Mutations in an antibody Fv designed against UPF0349 protein AUC31_04210

The target is the bacterial UPF0349 protein AUC31_04210.

Target sequence: MNPIIEFCMSNLANGSEESFAKLEQDPNLDVLEYGCLSYCSQCAESLFALVNGEIVEADTPEELTKKIYEFIEENPLF

Starting heavy chain (HC) and light chain (LC), each numbered sequentially: VH: EVQLVQSGAEVKKPGASVKVSCKASGYNFKNYILHWVRQAPGQGLEWIGGILAALDSRVYRRKFQGRVTMTADTSTSTVYMELSSLRSEDTAVYYCARQGGLGMFDVWGQGTLVTVSS VL: DVQVTQSPSSLSASVGDRVTITCRSSQSLQTSTGFNFLSWYLHKPGKAPQLLIYEASNRFSGVPDRFSGSGSGTDFTLTISSLQPEDFATYYCMQSFYDERTFGQGTKVEIK

In silico complex, binder last:
């Protein structure tokens, strides 16, 4: 089962698009736009994505990608 | 073990408020959206709203806007749902549920019966 | 608002029967990349609801393989291939594409 990585549409507009594009290339991840949730639109102070429902935050797209991979490694799923 | 444990049953009069708690354990609770769902006698499941503690944000079903408040205490890993101006039709079992990937509710609390009667 | 309608509202069946429950959404629940934001739950009196199927067709961990889901977009189906005594319950679909979650009205499955 691939980890599910969800990006909020508002957060993509605020700068997480580079992380989305990089992760989307990884065939071992299910990466999608979702979570245009009202939760996200008012709190765009940082870049973030949901990894299997858990929020992961960063200040730059490079840091976000790194943190997502670190999270997956530290929290293996099945 | 991932668990959600809710507070005990409540009996309230019309016009009062009720505050139900949901204590999370076994996971990083503030980074997941936690939802509240209720079931009135003879009815189906009805979504009330959700809270994401890490972003201090909430979404409420429109019908409950103005009557429901959701809060979180990160020091005790507990979420609260308060419903005010209670009516008899608010009699229900109230559940908390954790949102996993793709919006699924993968972990549920045991439920809290709230009875509103004169 | 998104409406989600289940059919039938109730049914009676014998142990070993194949049972099919449908869920229809008033709006598409599918992303442009093909992910369907529809999940199925089992609910027994006195117990918490229990996730069965996510993303329309994926069994959640620990769910018996007699449960399967199918469909996309607006039309979805839950199938129990061989009904067991413990499958007496009410079943719900839920859409999670939109912030306001919507459950179907439920399907009560009674064992003859």
């Amino acid at each position: 089962m691939n980890p599910i990585i969800e990006f909020c549409m508002s957060n993509l507009a605020n700068g997480s698009e580079e992380s989305f594009a990089k992760l989307e290339q990884d065939p071992n991840l299910d990466v999608l736009e979702y979570g245009c949730l009202s939760y996200c639109s008012q709190c765009a102070e940082s870049l973030f994505a949901l990894v299997n429902g858990e929020i992961v935050e960063a200040d730059t797209p490079e840091e976000l990608t790194k943190k997502i991979y670190e999270f997956i490694e530290e929290n293996p799923l099945f | 073990e991932v668990q959600l444990v809710q507070s005990g049953a409540e009996v309230k009069k019309p016009g009062a408020s009720v505050k139900v708690s949901c204590k999370a354990s076994g996971y990083n609770f503030k980074n997941y959206i936690l939802h509240w769902v209720r079931q009135a006698p003879g009815q189906g499941l009805e979504w009330i709203g959700g809270i994401l503690a890490a972003l201090d944000s909430r979404v409420y079903r429109r019908k409950f806007q103005g009557r429901v408040t959701m809060t979180a205490d990160t020091s005790t890993s507990t979420v609260y749902m308060e419903l005010s101006s209670l009516r008899s039709e608010d009699t229900a079992v109230y559940y908390c549920a954790r949102q996993g990937g793709l919006g699924m509710f993968d972990v549920w609390g045991q439920g809290t019966l709230v009875t509103v009667s004169s | 608002d998104v409406q989600v309608t289940q059919s039938p509202s109730s049914l009676s069946a014998s142990v070993g029967d194949r049972v099919t429950i449908t869920c229809r959404s008033s709006q598409s629940l599918q992303t442009s990349t093909g992910f369907n934001f529809l999940s199925w739950y089992l609910h027994k009196p006195g117990k918490a609801p229990q996730l069965l199927i996510y993303e329309a067709s994926n069994r959640f961990s620990g769910v018996p393989d007699r449960f399967s889901g199918s469909g996309s977009g607006t039309d979805f189906t839950l199938t129990i291939s061989s009904l067991q005594p413990e499958d007496f319950a009410t079943y719900y679909c839920m859409q999670s594409f939109y912030d306001e979650r919507t459950f179907g009205q439920g399907t009560k499955v009674e064992i003859k």

Every structure and binding effect described here is computed rather than measured.

The first mutant pairs LC Thr31Leu with LC Phe97Tyr. In the starting design, the threonine in CDR-L1 grazes target Leu32 and Glu33, and the phenylalanine in CDR-L3 just reaches target Tyr34. The predicted effect is inconsequential, so the starting design remains the parent sequence. The leucine settles against target Leu32, while the tyrosine finds no lasting partner. Each change may be neutral, or the two may cancel.

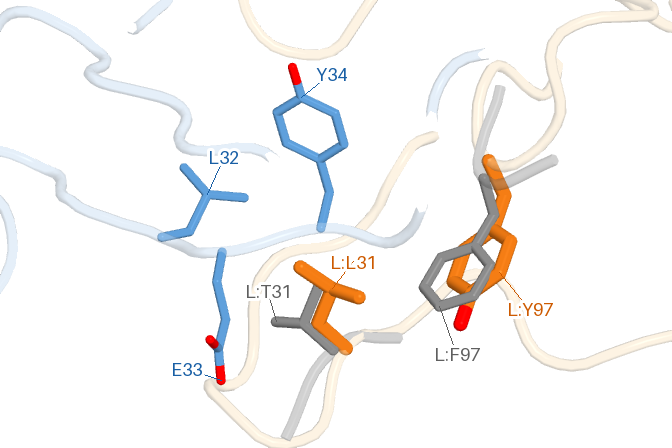
LC Thr31Leu and LC Phe97Tyr near target Leu32, Glu33 and Tyr34, with old side chains gray, new ones orange and target residues blue. Throughout, dashed lines are the polar contacts of just the one model drawn; the description keeps to bonds found in a majority of the models.

LC Phe35Tyr adds a hydroxyl to a CDR-L1 ring that rests on target Asp30 and Leu32. This mutant is no different from the parent sequence in predicted binding and is not kept. The tyrosine touches the same residues without forming a hydrogen bond to them, and LC Asp99 loses its bond to the backbone of target Ser38.

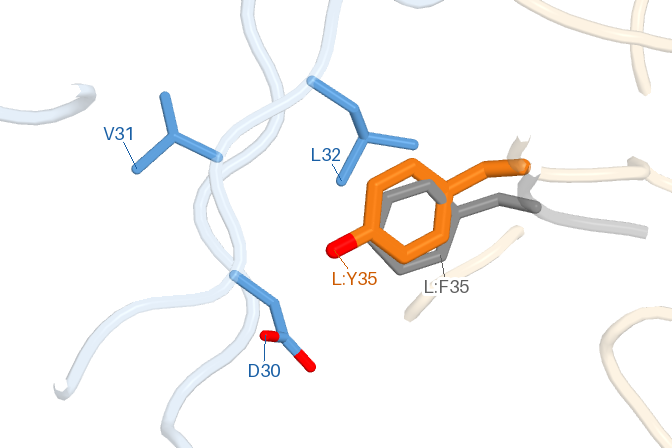
LC Phe35Tyr with target Asp30, Val31 and Leu32.

HC Tyr32His alters a CDR-H1 residue that lies against target Gly53 and Glu54 and hydrogen bonds to the latter. With it applied, binding is expected to be maintained, and the parent sequence stands. Histidine, another ring that can donate a hydrogen bond, reproduces those contacts, which probably explains the tie. Elsewhere, LC Tyr54 picks up target Ile4.

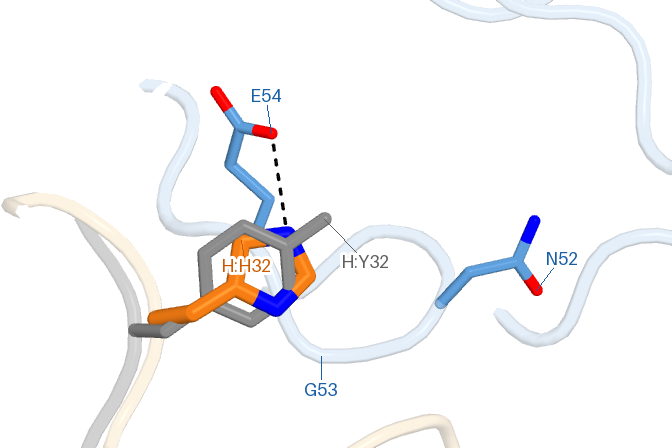
HC Tyr32His with target Asn52, Gly53 and Glu54.

HC Tyr32Gln removes the ring from that same contact with target Gly53 and Glu54. The prediction is that this mutant is probably indistinguishable from the parent sequence, so tyrosine stays. Glutamine still touches both residues but hydrogen bonds to the backbone of target Asn52 instead, and LC Phe37 loses contact with target Tyr34. The position seems to accept different polar side chains able to cover this patch.

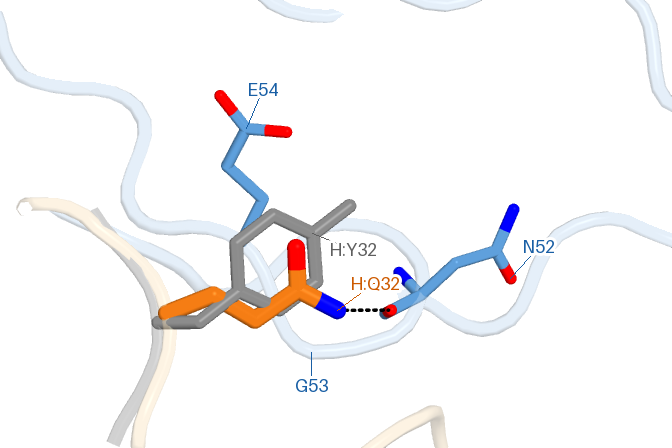
HC Tyr32Gln with target Asn52, Gly53 and Glu54.

LC Phe97Arg puts a positive charge in place of the ring that skims target Tyr34. The modelled binder holds the target about as tightly as the parent sequence does, and the mutation is dropped. Arginine makes no consistent target contact, although LC Thr33 now meets target Leu32. The ring apparently contributes little in this pose.

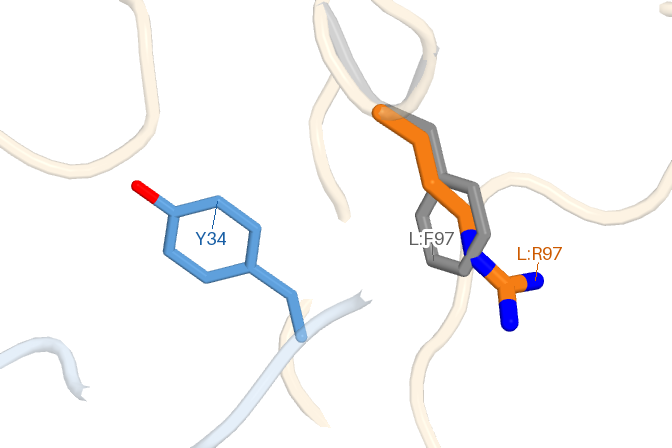
LC Phe97Arg with target Tyr34.

HC Asn31Leu comes together with HC Ile51His. The CDR-H1 asparagine sits against target Glu54 and Ile55, with a backbone-to-backbone hydrogen bond to Ile55, while the CDR-H2 isoleucine only brushes target Tyr39. The computed verdict is detrimental, and neither mutation is kept. Both new residues retain the old contacts, but HC Asn28 loses its hydrogen bond to target Glu54. Leucine may disturb the polar surroundings of that glutamate, or histidine may unsettle CDR-H2; the pair does not separate these possibilities.

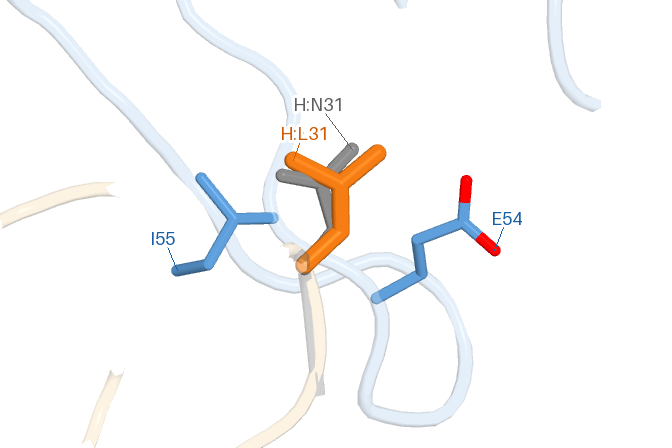
HC Asn31Leu with target Glu54 and Ile55.

The next mutant combines HC Gly101Ile with LC Phe35Tyr. The CDR-H3 glycine makes only glancing contact with target Ile4, Glu6, Asn52 and Gly53, and the phenylalanine rests on target Asp30 and Leu32. The mutant is predicted to be a stronger binder and becomes the parent sequence. Isoleucine fits against target Ile4 and Asn52, and the tyrosine now adds a hydrogen bond to target Asp30.

Contacts also shift further away. LC Phe97 meets target Met9 and forms a backbone hydrogen bond with target Gly35, which LC Tyr98 also touches. HC Ser57 loses its bond to the backbone of target Tyr39, and HC Leu102 leaves target Ile4. Because LC Phe35Tyr alone is neutral, filling the space beside the glycine with a hydrophobic side chain is a plausible explanation. The isoleucine is not tested alone, however, and the gain may need both mutations.

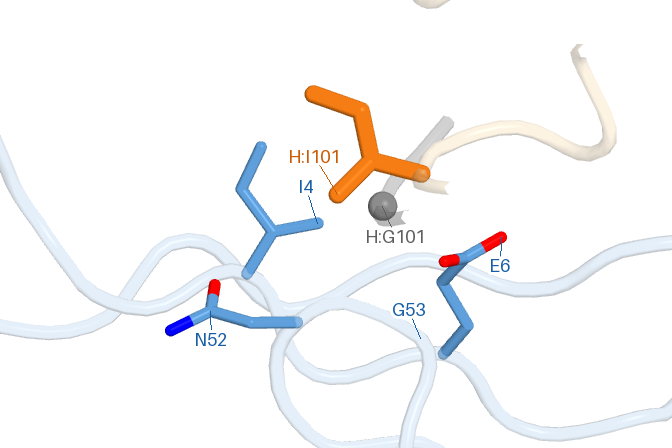
HC Gly101Ile with target Ile4, Glu6, Asn52 and Gly53.

HC Leu102Phe changes the adjacent CDR-H3 residue, which touches target Leu32 and hydrogen bonds through its backbone to target Glu6. With this mutation, predicted binding is enhanced, and it is carried forward. Phenylalanine keeps both interactions and restores contact with target Ile4. The broader ring probably spans the two hydrophobic strand residues more fully than leucine can.

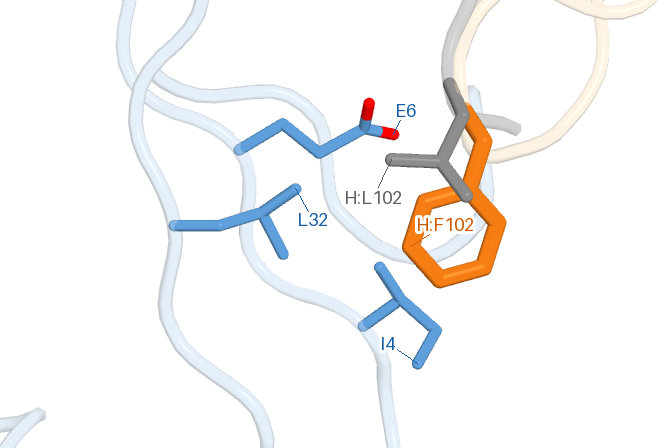
HC Leu102Phe with target Ile4, Glu6 and Leu32.

LC Ser32Arg replaces a CDR-L1 serine that hydrogen bonds to target Glu33 through both backbone and side chain. Its computed binding is hard to tell from that of the parent sequence, which is retained. Arginine keeps the backbone bond, reaches target Phe20 and forms a salt bridge with target Glu24. These gains may merely repay the lost hydroxyl bond and the cost of ordering a long, well-solvated side chain.

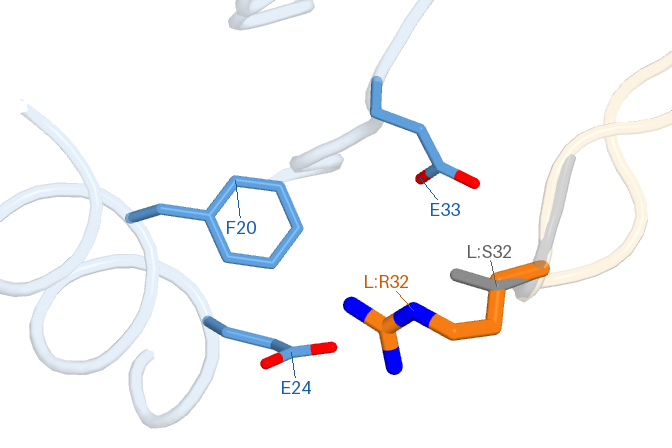
LC Ser32Arg with target Phe20, Glu24 and Glu33.

HC Ile33Trp and HC Leu52Tyr introduce aromatic rings in CDR-H1 and CDR-H2. In the parent sequence, the isoleucine grazes target Leu50 and the leucine lies on target Ile55. After both mutations, the binder is predicted to hold the target far more loosely, and they are discarded. Both rings contact target Ile55, and the tyrosine also reaches target Gln42. Meanwhile, HC Asn31 no longer packs against target Ile55, HC Leu55 leaves target Phe48, and LC Asp99 loses its backbone bond to target Gly35. The added bulk likely displaces established contacts, though either ring or both could be responsible.

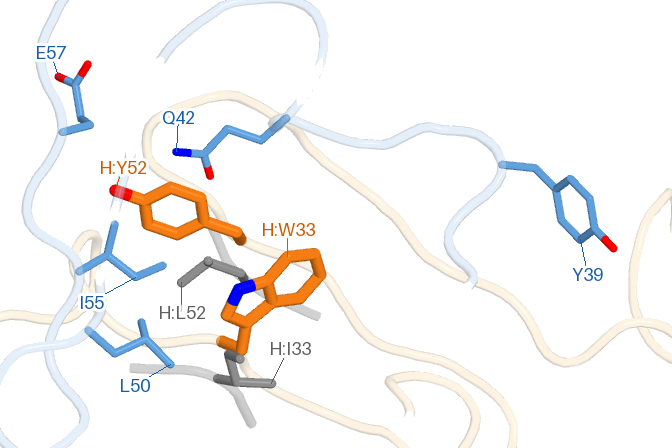
HC Ile33Trp and HC Leu52Tyr with target Tyr39, Gln42, Leu50, Ile55 and Glu57.

LC Thr33Arg replaces a CDR-L1 threonine that hydrogen bonds to the backbone of target Val31. The modelled effect on binding is negligible, so threonine remains. Arginine trades that bond for a salt bridge with target Glu24. Also lost are the contacts of LC Thr31 with target Leu32 and LC Phe97 with target Met9, along with the bond from LC Tyr35 to target Asp30. The charge pair seems only to offset what it disrupts.

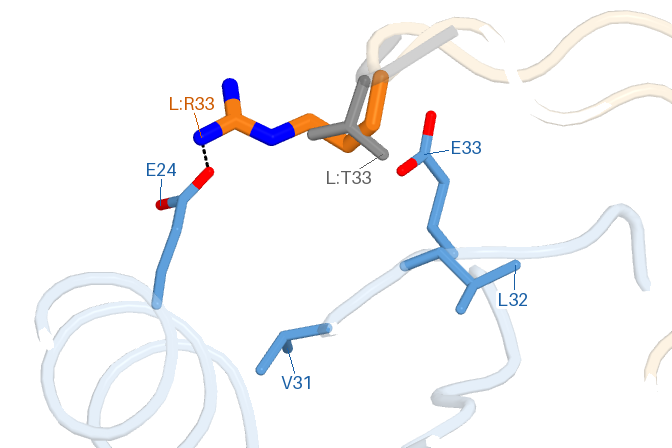
LC Thr33Arg with target Glu24, Val31, Leu32 and Glu33.

LC Phe37Leu shrinks a CDR-L1 side chain that sits against target Leu32 and Tyr34. This mutant is a stronger predicted binder than the parent sequence and replaces it. Leucine keeps only the contact with target Leu32, while LC Thr33 gains packing against target Glu24 and Val31. A smaller hydrophobic residue may let the rest of the loop settle closer.

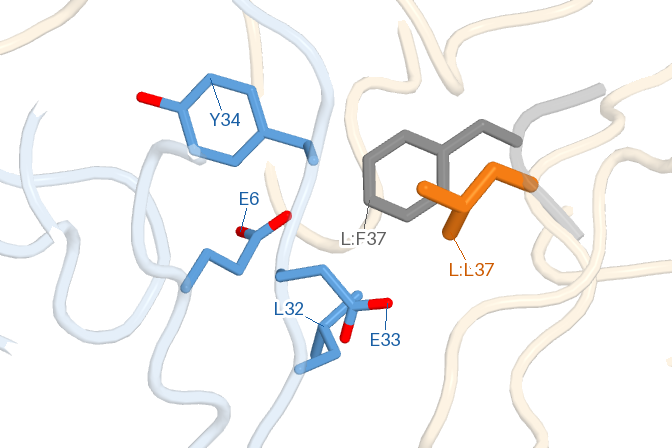
LC Phe37Leu with target Glu6, Leu32, Glu33 and Tyr34.

LC Leu37Lys exchanges that leucine, resting on target Leu32, for a charged residue. With it applied, predicted binding is greatly reduced, and leucine stays. The mutant cannot be placed reliably on the target, so its contacts offer no explanation. One possibility is that burying a charge against target Leu32 costs more than the nearby target glutamates can repay.

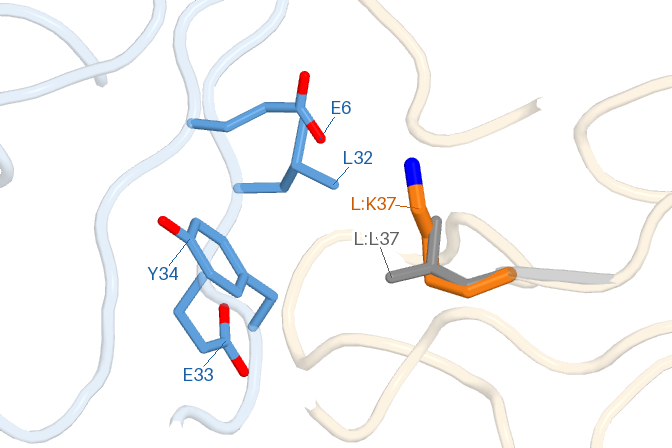
LC Leu37Lys laid onto the pose of the parent sequence, with target Glu6, Leu32, Glu33 and Tyr34.

HC Lys30Thr changes a CDR-H1 residue with no persistent target contact. The prediction puts it roughly level with the parent sequence, and it is not adopted. Threonine does not engage the target either, which likely accounts for the result.

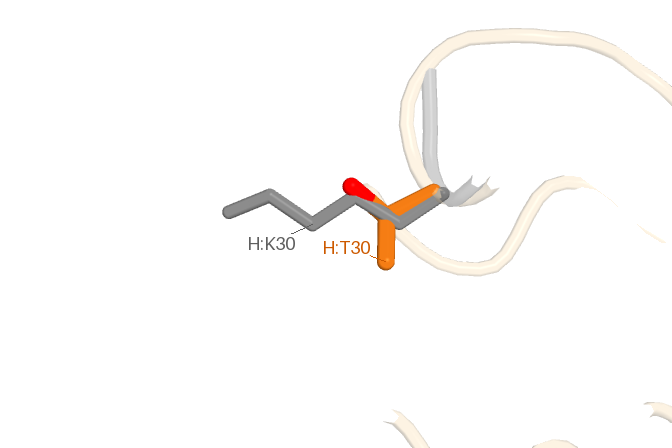
HC Lys30Thr, with no target residue near enough to be drawn.

HC Arg58Lys swaps one positive side chain for another at a CDR-H2 position that just reaches target Tyr39. The binder is expected to hold on about as tightly as before, so the parent sequence is unchanged. Lysine has no stable target contact, and LC Asp99 loses a hydrogen bond to the backbone of target Leu37, apparently at little cost.

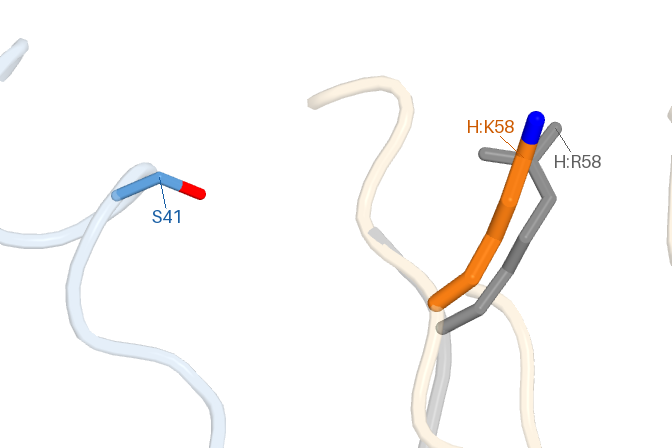
HC Arg58Lys with target Ser41.

The best design carries HC Gly101Ile, HC Leu102Phe, LC Phe35Tyr and LC Phe37Leu. It is predicted to bind far better than the starting design, and its interface is modelled with confidence.

Final sequence: VH: EVQLVQSGAEVKKPGASVKVSCKASGYNFKNYILHWVRQAPGQGLEWIGGILAALDSRVYRRKFQGRVTMTADTSTSTVYMELSSLRSEDTAVYYCARQGIFGMFDVWGQGTLVTVSS VL: DVQVTQSPSSLSASVGDRVTITCRSSQSLQTSTGYNLLSWYLHKPGKAPQLLIYEASNRFSGVPDRFSGSGSGTDFTLTISSLQPEDFATYYCMQSFYDERTFGQGTKVEIK

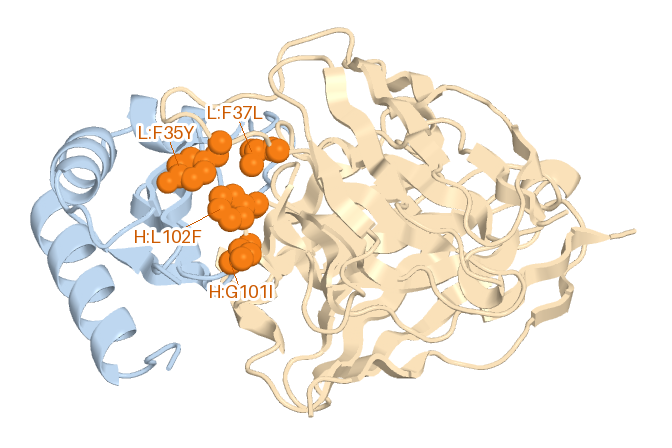
The whole final complex, with the target pale blue, the binder pale orange and the side chains that differ from the start as orange spheres.

The predictions favor a binder that covers target Ile4 and Leu32 with hydrophobic side chains of fitting size: an aromatic ring at HC 102, leucine at LC 37, and isoleucine at HC 101 together with a tyrosine at LC 35 that bonds to target Asp30. Polar contacts surround this patch. LC Ser32 and Thr33 engage target Glu33 and Val31, and the backbone of LC Phe97 and Asp99 pairs with target Gly35. HC Asn28, Asn31 and Tyr32 hydrogen bond to target Glu54, with histidine or glutamine tolerated at HC 32. Beside them, HC Leu52 and Leu55 give target Ile55 aliphatic cover.

The predictions argue against lysine at LC 37, large aromatics at HC 33 and 52 together, and leucine at HC 31 combined with histidine at HC 51. They show no net reward for salt bridges to target Glu24 that replace existing hydrogen bonds, or for the peripheral changes at HC 30 and 58.